The target was a bacterial DUF5615 domain-containing protein.

Target sequence: MSAARLYVDEDVHSAVAAQLRRRGYDVTSAGESGNLGASDGAQLEFAAFQGRAILTFNVGDFCRLHTEYIRTGREHCGVIVSDQVPIGEVVKRCVRLLSTLTADELRGDTQFLGSWR

Starting antibody Fv, with heavy (HC) and light (LC) chains each numbered sequentially: VH: DVQLQESGPSLVKPSQTLSLTCSVTGDSIFTGLWSWIRKFPGNRLEYMGYVYDGDYANYNPSLKSRISITRDTSKNQYYLDLNSVTTEDTATYYCANLAQDYWGQGTLVTVSA VL: DIVLTQSPATLSVTPGNSVSLSCRASQSVSSVIHWYQQKSHESPRLLIKATNILQSGIPSRFSGSGSGTDFTLSINSVETEDFGMYFCQQAGTWPLTFGGGTKLEIK

Predicted complex (target, then binder):
């Protein structure tokens, strides 16, 4: 019964985190964690260390990082990638994803927000 | 199995630079948050900082002007340099990757005249 | 920096009894509190990640709970192998900080 917790990458508008929190989800951001300016790999590892899935617009880099985690036997708590769409659409799709998948189901997996229209 | 091993001097004089090496086997340091953590007498732990890809590093502000953490991926080693040490830097020093729960065995460094 | 205050500093317990160890944060840490065990002459070992996620290989008698600024590590039916130091650590905000520890010892 554990809902996934979310870490919003710095390339995602800060309003996404705020709007998801208003809806009762446990969400933090790179800025709130003091991690602005860190590389994508550092962001993923911080998110994993916090027990959080990461939400990002950088599809290519995070898919590559996911593959590296699998190859090296490392684990993350989920990677959620999206094309840049309006903030309201990002929030809506995240709500659908987070209300459907548990933290355990998301662990070690990659999800495309486009699949959650 | 992943193993981390600290090496370096056990005694350093005040005002000198403390230099330690972490040798990593069983995993590559090419990616990851490769850290130094120290434990003072009295069991207080301090997270000193880490180095990541492209030589990006982040340091505890309490140490910012004195600390450098670097790596050599060809040797699969990373390093701590702590400048201008005092007796208050006496501690057991650990290399670690906290995200993976990797820890070295720790090495006691005493700063004494 | 976020200060983590652990209490009690020392906790004496008879094996078989249950205990709770407290960690209080100086400000909210978004439930990103980790718990470590360190036995004499050993390196720390992660027990609980992110308040309540039991790590692989850690006995189920260990559990974590809490929110906001107040967090607890619980050990049901303490065994002799459980004696040692316990540290909480926050990972929500840079720099990462540790609590001062609780020593669990035999009564």
């Amino acid at each position: 019964m554990s809902a996934a917790r979310l870490y919003v990458d710095e390339d995602v508008h800060s309003a996404v985190a705020a709007q998801l929190r208003r809806r009762g989800y446990d969400v933090t951001s790179a800025g709130e964690s003091g991690n602005l300016g860190a590389s994508d790999g550092a962001q993923l590892e911080f998110a994993a260390f916090q027990g959080r899935a990461i939400l990002t617009f950088n599809v290519g880099d995070f898919c590559r990082l996911h593959t590296e985690y699998i190859r090296t036997g490392r684990e993350h708590c989920g990677v959620i990638v999206s094309d840049q769409v309006p903030i309201g659409e990002v929030v809506k799709r995240c709500v659908r994803l987070l209300s459907t998948l548990t933290a355990d189901e998301l662990r070690g997996d990659t999800q495309f927000l486009g699949s959650w229209r | 199995d992943v193993q981390l091993q600290e090496s370096g001097p056990s005694l350093v004089k005040p005002s000198q630079t403390l230099s330690l090496t972490c040798s990593v086997t069983g995993d590559s340091i090419f990616t990851g948050l490769w850290s130094w953590i120290r434990k003072f007498p009295g069991n207080r732990l301090e997270y000193m900082g880490y180095v990541y890809d492209g030589d990006y590093a982040n340091y505890n502000p309490s140490l910012k002007s004195r600390i450098s953490i670097t790596r050599d991926t060809s040797k699969n080693q990373y390093y701590l340099d702590l400048n201008s040490v005092t007796t208050e830097d006496t501690a057991t020093y650990y290399c670690a990757n906290l995200a993976q729960d990797y820890w070295g065995q720790g090495t006691l460094v005493t700063v004494s005249a | 920096d976020i200060v983590l205050t652990q209490s009690p500093a020392t906790l004496s317990v008879t094996p078989g009894n249950s205990v709770s160890l407290s960690c209080r944060a100086s400000q909210s840490v978004s439930s990103v509190i980790h718990w470590y065990q360190q036995k004499s002459h050993e390196s720390p070992r992660l027990l609980i990640k992110a308040t309540n996620i039991l790590q692989s290989g850690i006995p189920s008698r260990f559990s974590g709970s809490g929110s906001g600024t107040d967090f607890t590590l619980s050990i049901n039916s303490v065994e002799t192998e459980d004696f040692g130091m316990y540290f909480c650590q926050q990972a929500g905000t840079w720099p990462l900080t540790f609590g001062g520890g609780t020593k669990l010892e035999i009564k």

All structures and binding effects described here were predicted by computation rather than measured in the laboratory.

## LC W94L

LC Trp94, in CDR-L3, lay against target Phe46 and made a backbone-to-backbone hydrogen bond with target Ser33. The W94L variant's predicted affinity was higher than that of the starting design, and it became the baseline.

The leucine kept these interactions and added packing against target Asn35. New hydrogen bonds joined HC Tyr50 to target Asn35 and the LC Gly92 backbone to target Gln50. The smaller side chain may have let the neighbouring loops settle closer.

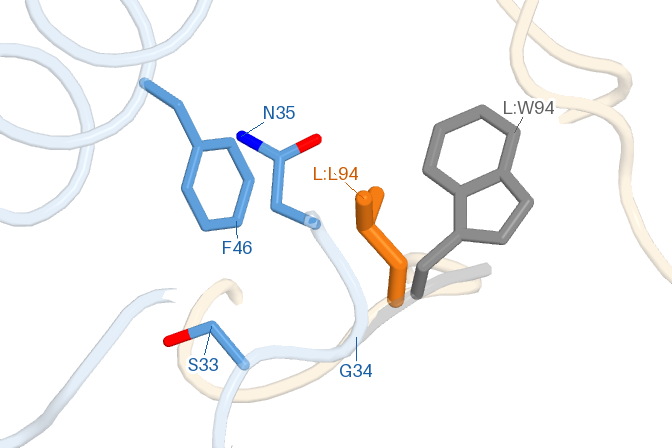
LC W94L beside target Ser33, Gly34, Asn35 and Phe46, with the old side chain in gray, the new in orange and target residues in blue. Dashes in these pictures mark polar contacts in a single prediction; a bond that most other predictions lack is treated as absent in the text.

## LC A91I

LC Ala91, also in CDR-L3, touched target Phe49 and hydrogen-bonded through its backbone to target Gln50. Predicted engagement of the target waned with A91I, and the baseline stood.

The isoleucine preserved these contacts and packed against Gln50 as well, but CDR-H1 lost its salt bridge and backbone hydrogen bonds to target Arg74. Extra bulk here plausibly tilted the antibody, costing contacts elsewhere.

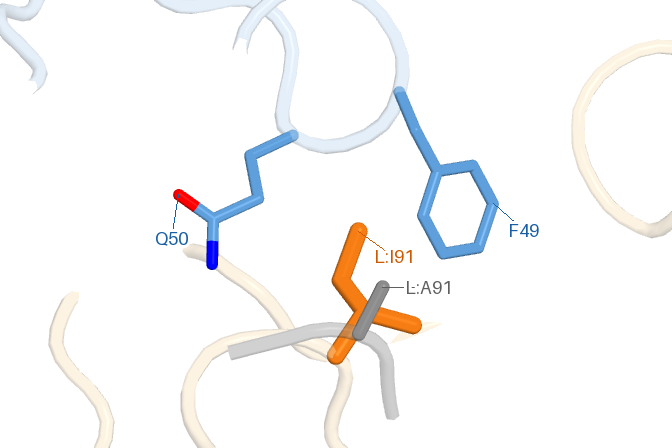
LC A91I with target Phe49 and Gln50.

## HC S28R/Y52W/Y56W and LC V32Y

The HC Ser28 backbone bonded to target Arg74. In CDR-H2, HC Tyr52 covered target Gly41 and Ala42, while HC Tyr56 rested on target Gly37 and Ala38 and bonded to the target Leu36 backbone. LC Val32 contacted target Gln50. Bearing these mutations, the binder was predicted to bind far less strongly, and they were discarded.

HC Arg28 found no lasting partner. HC Trp52 reached target Ser39 and Glu45, HC Trp56 lost the Leu36 bond, and LC Tyr32 turned to target Thr28 and Arg52. Hydrogen bonds from HC Leu33 and Asn97 to target Glu45 disappeared. The larger side chains may together have displaced the heavy chain, though none could be blamed individually.

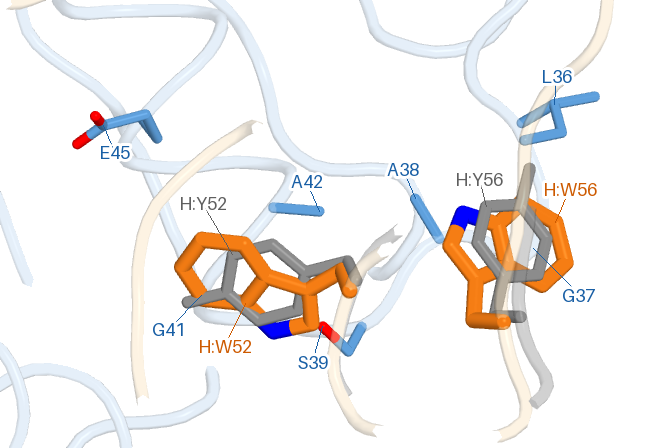
HC Y52W/Y56W with target Leu36 to Ser39, Gly41, Ala42 and Glu45.

## HC Y56F

This mutation removed the hydroxyl of HC Tyr56, the residue that bonded to the target Leu36 backbone. Computed affinity was about the same as that of the baseline, which was retained.

The phenylalanine still lay on target Gly37 and Ala38, suggesting that the hydrogen bond added little to the ring's packing on this loop.

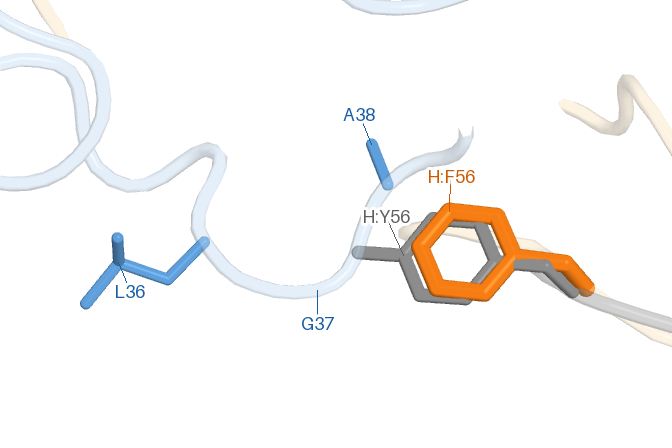
HC Y56F with target Leu36, Gly37 and Ala38.

## LC G92Q

LC Gly92, in CDR-L3, made backbone hydrogen bonds to target Ser33 and Gln50. Modelled engagement intensified with G92Q, which joined W94L in the baseline.

The glutamine kept the backbone bonds and added a hydrogen bond to target Arg52. HC Asn58 and LC Leu94 gained contact with target Gly34, and LC Ser30 with target Asp26, although HC Ser28 released target Arg74. A long, neutral polar side chain probably suited the position because it could reach the arginine without disturbing the backbone.

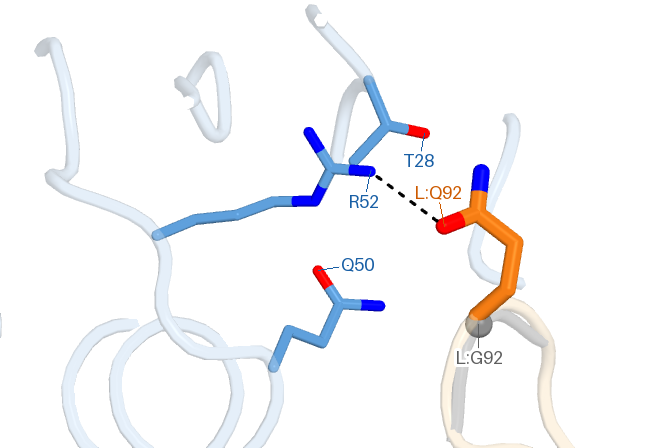
LC G92Q with target Thr28, Gln50 and Arg52.

## LC V32N

LC Val32, in CDR-L1, rested against target Gln50. With V32N, the binder was expected to bind less strongly, so valine stayed.

The asparagine left Gln50 to hydrogen-bond with target Arg5, while the heavy chain lost contacts with target Glu45 and Arg74. The polar bond apparently did not compensate for the valine's packing, which may have helped seat the antibody.

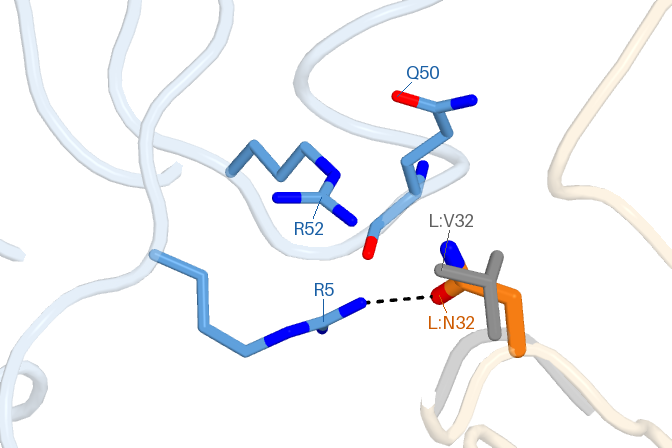
LC V32N with target Arg5, Gln50 and Arg52.

## HC L98G and LC T93M/L94I/L96Y

HC Leu98, in CDR-H3, lay on target Phe49, and LC Leu94 contacted target Ser33 to Asn35 and Phe46. LC Thr93 only grazed target Glu32 and Ser33, as LC Leu96 did target Phe46 and Phe49. The variant's predicted affinity fell below that of the baseline, and it was set aside.

The antibody shifted on the target. LC Tyr96 met Phe49 and the HC Gly98 backbone bonded to target Glu45, but LC Met93 and Ile94 held no stable contacts. Exchanging side chains around Phe49 may have driven the movement, although no mutation was tested alone.

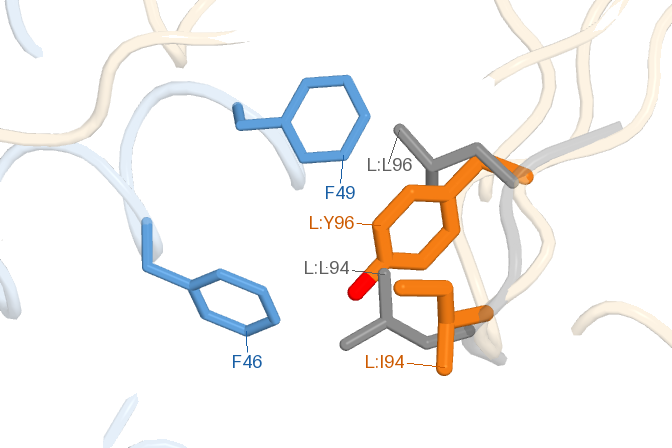
LC L94I/L96Y with target Phe46 and Phe49, the earlier binder superimposed on the variant's pose.

## LC Q89R

LC Gln89, at the base of CDR-L3, packed against target Phe49. Predicted engagement waned sharply with Q89R, and the mutation was rejected.

No reliable binding arrangement emerged, so new contacts could not be assigned. A longer, charged side chain was probably hard to accommodate in the pocket that received Phe49.

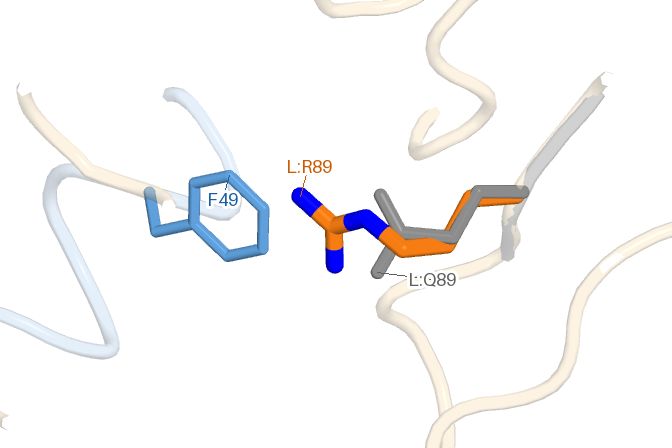
LC Q89R with target Phe49, the variant superimposed on the earlier design's pose.

## LC S31D

LC Ser31, in CDR-L1, lightly brushed target Arg5 and Asp26. Carrying S31D, the binder was computed to bind less strongly, leaving the baseline unchanged.

The aspartate lay against Arg5 without forming a salt bridge and came close to Asp26. Repulsion between the carboxylates was a likely cost.

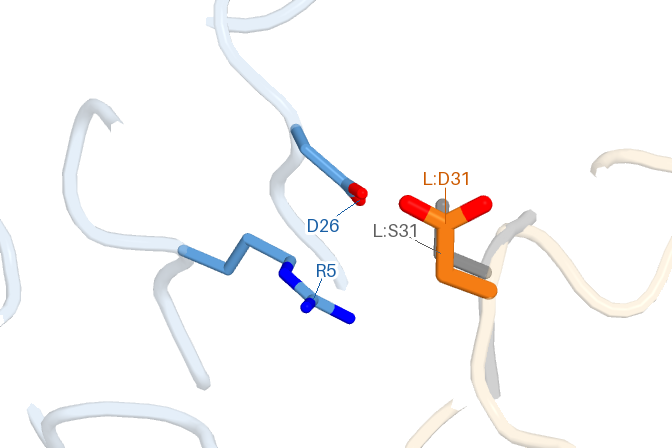
LC S31D with target Arg5 and Asp26.

## HC T31N/L33G and LC S30T/I53E

In CDR-H1, HC Thr31 hydrogen-bonded to target Arg74, while HC Leu33 packed on target Ala42, Glu45 and Phe46 and bonded to Glu45 through its backbone. LC Ser30 bonded to target Asp26, and LC Ile53, in CDR-L2, had no regular partner. Predicted affinity exceeded that of the baseline, and all four mutations were carried forward.

HC Gly33 kept the backbone bond, and HC Tyr52 and Tyr56 gained packing on target Glu45 and Ala42, respectively. LC Thr30 bonded to target Arg52, LC Glu53 formed a salt bridge with target Arg5, and LC Gln92 reached target Thr28. HC Asn31 scarcely met target Arg74, whose salt bridge with HC Asp27 was lost. Removing the leucine may have let CDR-H2 close onto the helix, but the gain could be credited only to the set.

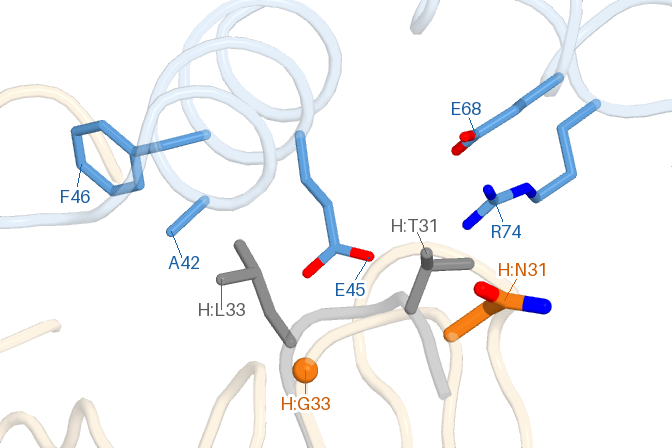
HC T31N/L33G with target Ala42, Glu45, Phe46, Glu68 and Arg74.

## HC Y52F and LC S31A/K49N/L94I

HC Tyr52 hydrogen-bonded to the target Gly41 backbone, and LC Ser31 by now to target Arg5. The framework residue LC Lys49 bonded to the target Ala48 backbone and lay along target Phe49, while LC Leu94 contacted target Ser33, Asn35 and Phe46. Modelled engagement waned greatly, and the variant was dropped.

HC Phe52 kept its packing and LC Ile94 its contacts, but the hydrogen bonds from HC position 52 and LC positions 31 and 49 vanished. LC Asn49 hardly reached Phe49, and LC Gln92 lost target Thr28 and Arg52. These polar losses probably added up, in unknown proportions.

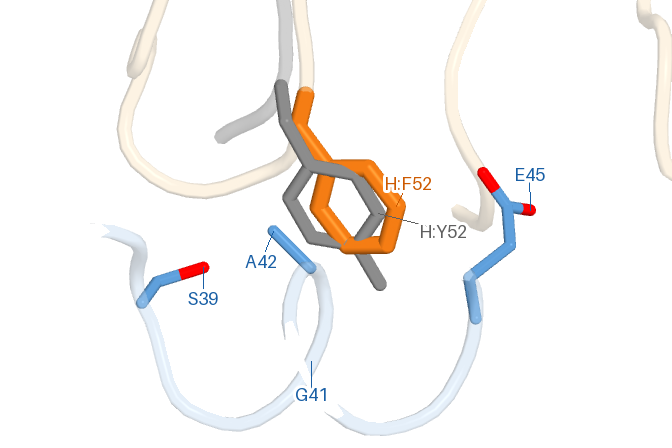
HC Y52F with target Ser39, Gly41, Ala42 and Glu45.

## HC G33K

HC Gly33 contributed a backbone hydrogen bond to target Glu45. Bearing G33K, the binder was predicted to bind much less strongly, and glycine was kept.

The complex could not be modelled with confidence. Since leucine had been accommodated earlier, size alone was an incomplete explanation. Placing a charge against the largely nonpolar helix face may have been costly, despite the nearby glutamate.

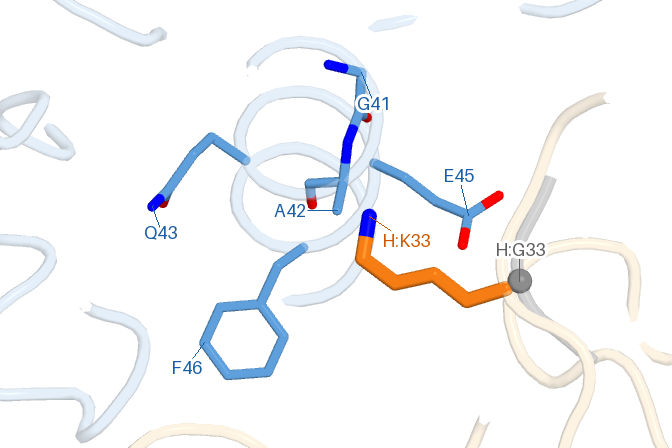
HC G33K with target Gly41, Ala42, Gln43, Glu45 and Phe46, the variant superimposed on the earlier design's pose.

## HC D53N

HC Asp53, in CDR-H2, hydrogen-bonded to target Ser39. The D53N variant's computed affinity roughly matched that of the baseline, and it was not adopted.

The asparagine made no persistent contact, so this bond to a target loop seemed dispensable.

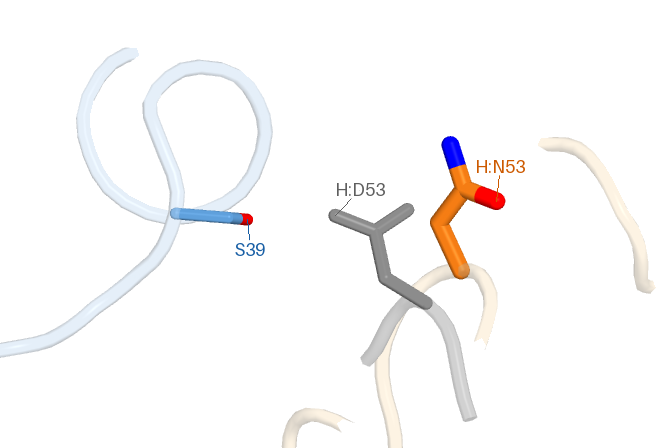
HC D53N with target Ser39.

## HC G32R/D53N/A99W and LC L96E

HC Gly32 skimmed target Glu45 and Arg74, HC Asp53 bonded to target Ser39, HC Ala99 packed on target Glu45, and LC Leu96 now lay against target Phe49. Predicted engagement waned steeply, and the baseline stood.

HC Arg32 pressed against the like-charged Arg74, HC Trp99 spread over Glu45 and Phe49, and LC Glu96 largely withdrew from Phe49. HC Asn53 again lacked a partner, and HC Tyr52 lost its bond to target Gly41. Because D53N alone had been neutral, the likelier causes were repulsion, crowding or an acid beside Phe49, which this variant could not separate.

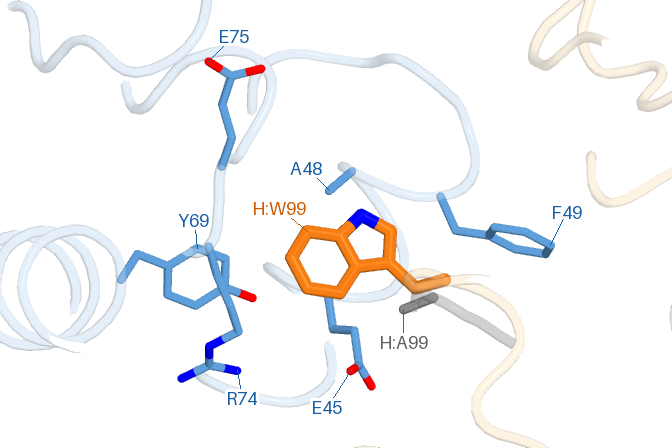
HC A99W with target Glu45, Ala48, Phe49, Tyr69, Arg74 and Glu75.

## LC E53Q

LC Glu53 formed a salt bridge with target Arg5. With E53Q, the binder was expected to bind with essentially unchanged strength, and glutamate remained.

The glutamine made only glancing contact with Arg5. The salt bridge therefore seemed to contribute little, and was unlikely to explain the gain that accompanied I53E.

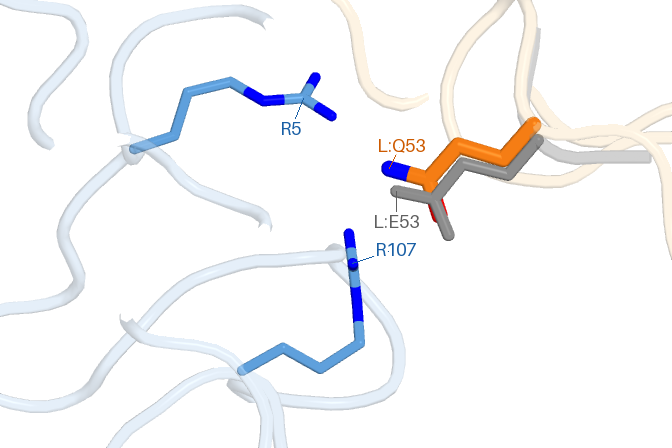
LC E53Q with target Arg5 and Arg107.

## LC S31R

LC Ser31 hydrogen-bonded to target Arg5. The S31R variant's predicted affinity was about the same as that of the baseline, so serine was retained.

The arginine lost the bond and sat near the like-charged Arg5, and the contacts did not explain why this was tolerated. Unlike the short aspartate tried earlier, a flexible arginine may have been able to direct its charge toward solvent.

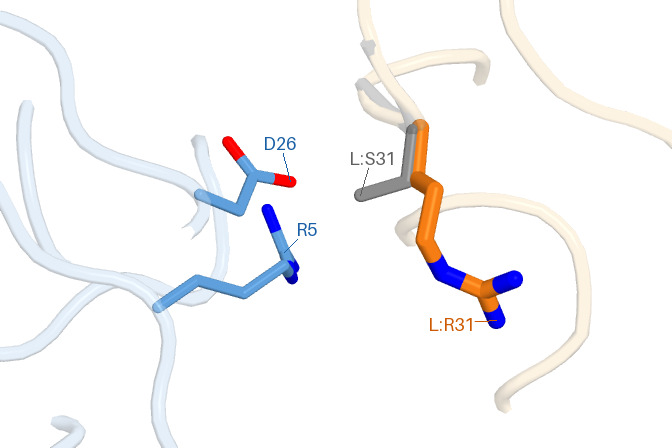
LC S31R with target Arg5 and Asp26.

## The resulting design and the target's preferences

The best design carried HC T31N/L33G and LC S30T/I53E/G92Q/W94L. It was predicted to bind far more strongly than the starting antibody, through a confidently modelled interface.

Final sequence: VH: DVQLQESGPSLVKPSQTLSLTCSVTGDSIFNGGWSWIRKFPGNRLEYMGYVYDGDYANYNPSLKSRISITRDTSKNQYYLDLNSVTTEDTATYYCANLAQDYWGQGTLVTVSA VL: DIVLTQSPATLSVTPGNSVSLSCRASQSVTSVIHWYQQKSHESPRLLIKATNELQSGIPSRFSGSGSGTDFTLSINSVETEDFGMYFCQQAQTLPLTFGGGTKLEIK

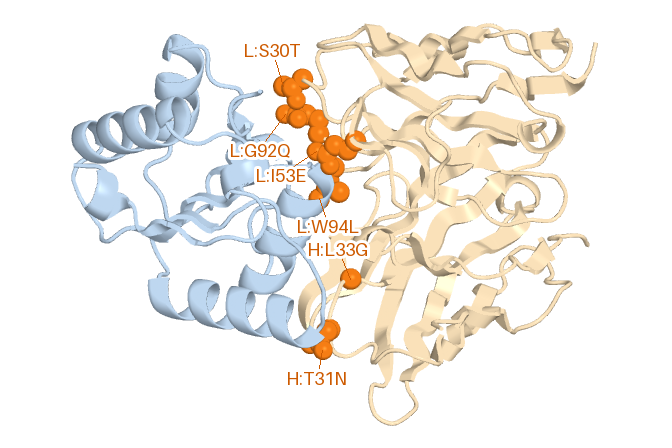
The final complex, with the target in pale blue, the binder in pale orange and side chains that differ from the start as orange spheres.

The predictions favored a close fit along the target helix from Gly41 to Gln50. Target Phe49 was the centre, enclosed by HC Leu98 and LC His34, Lys49, Gln89, Ala91 and Leu96. Around it, they favored a neutral residue at LC 89, a small one at LC 91 and a compact nonpolar one at LC 32, against target Gln50. Leucine was preferred to tryptophan at LC 94, beside target Asn35 and Phe46, and glutamine to glycine at LC 92, within reach of target Thr28 and Arg52.

On the heavy chain, the best model placed glycine at position 33, its backbone bonded to target Glu45, with tyrosine at 52 against the helix and an aromatic ring at 56, where phenylalanine had also served. The side-chain bonds from HC Tyr56, HC Asp53 and LC Glu53 each appeared expendable, as did firm contact with target Arg74.

The predictions disfavored arginine at LC 89, lysine at HC 33, extra bulk at LC 91, asparagine at LC 32 and an acid at LC 31 near target Asp26. Variants that introduced several large side chains or removed several hydrogen bonds at once also fared poorly, even when they gained contacts elsewhere.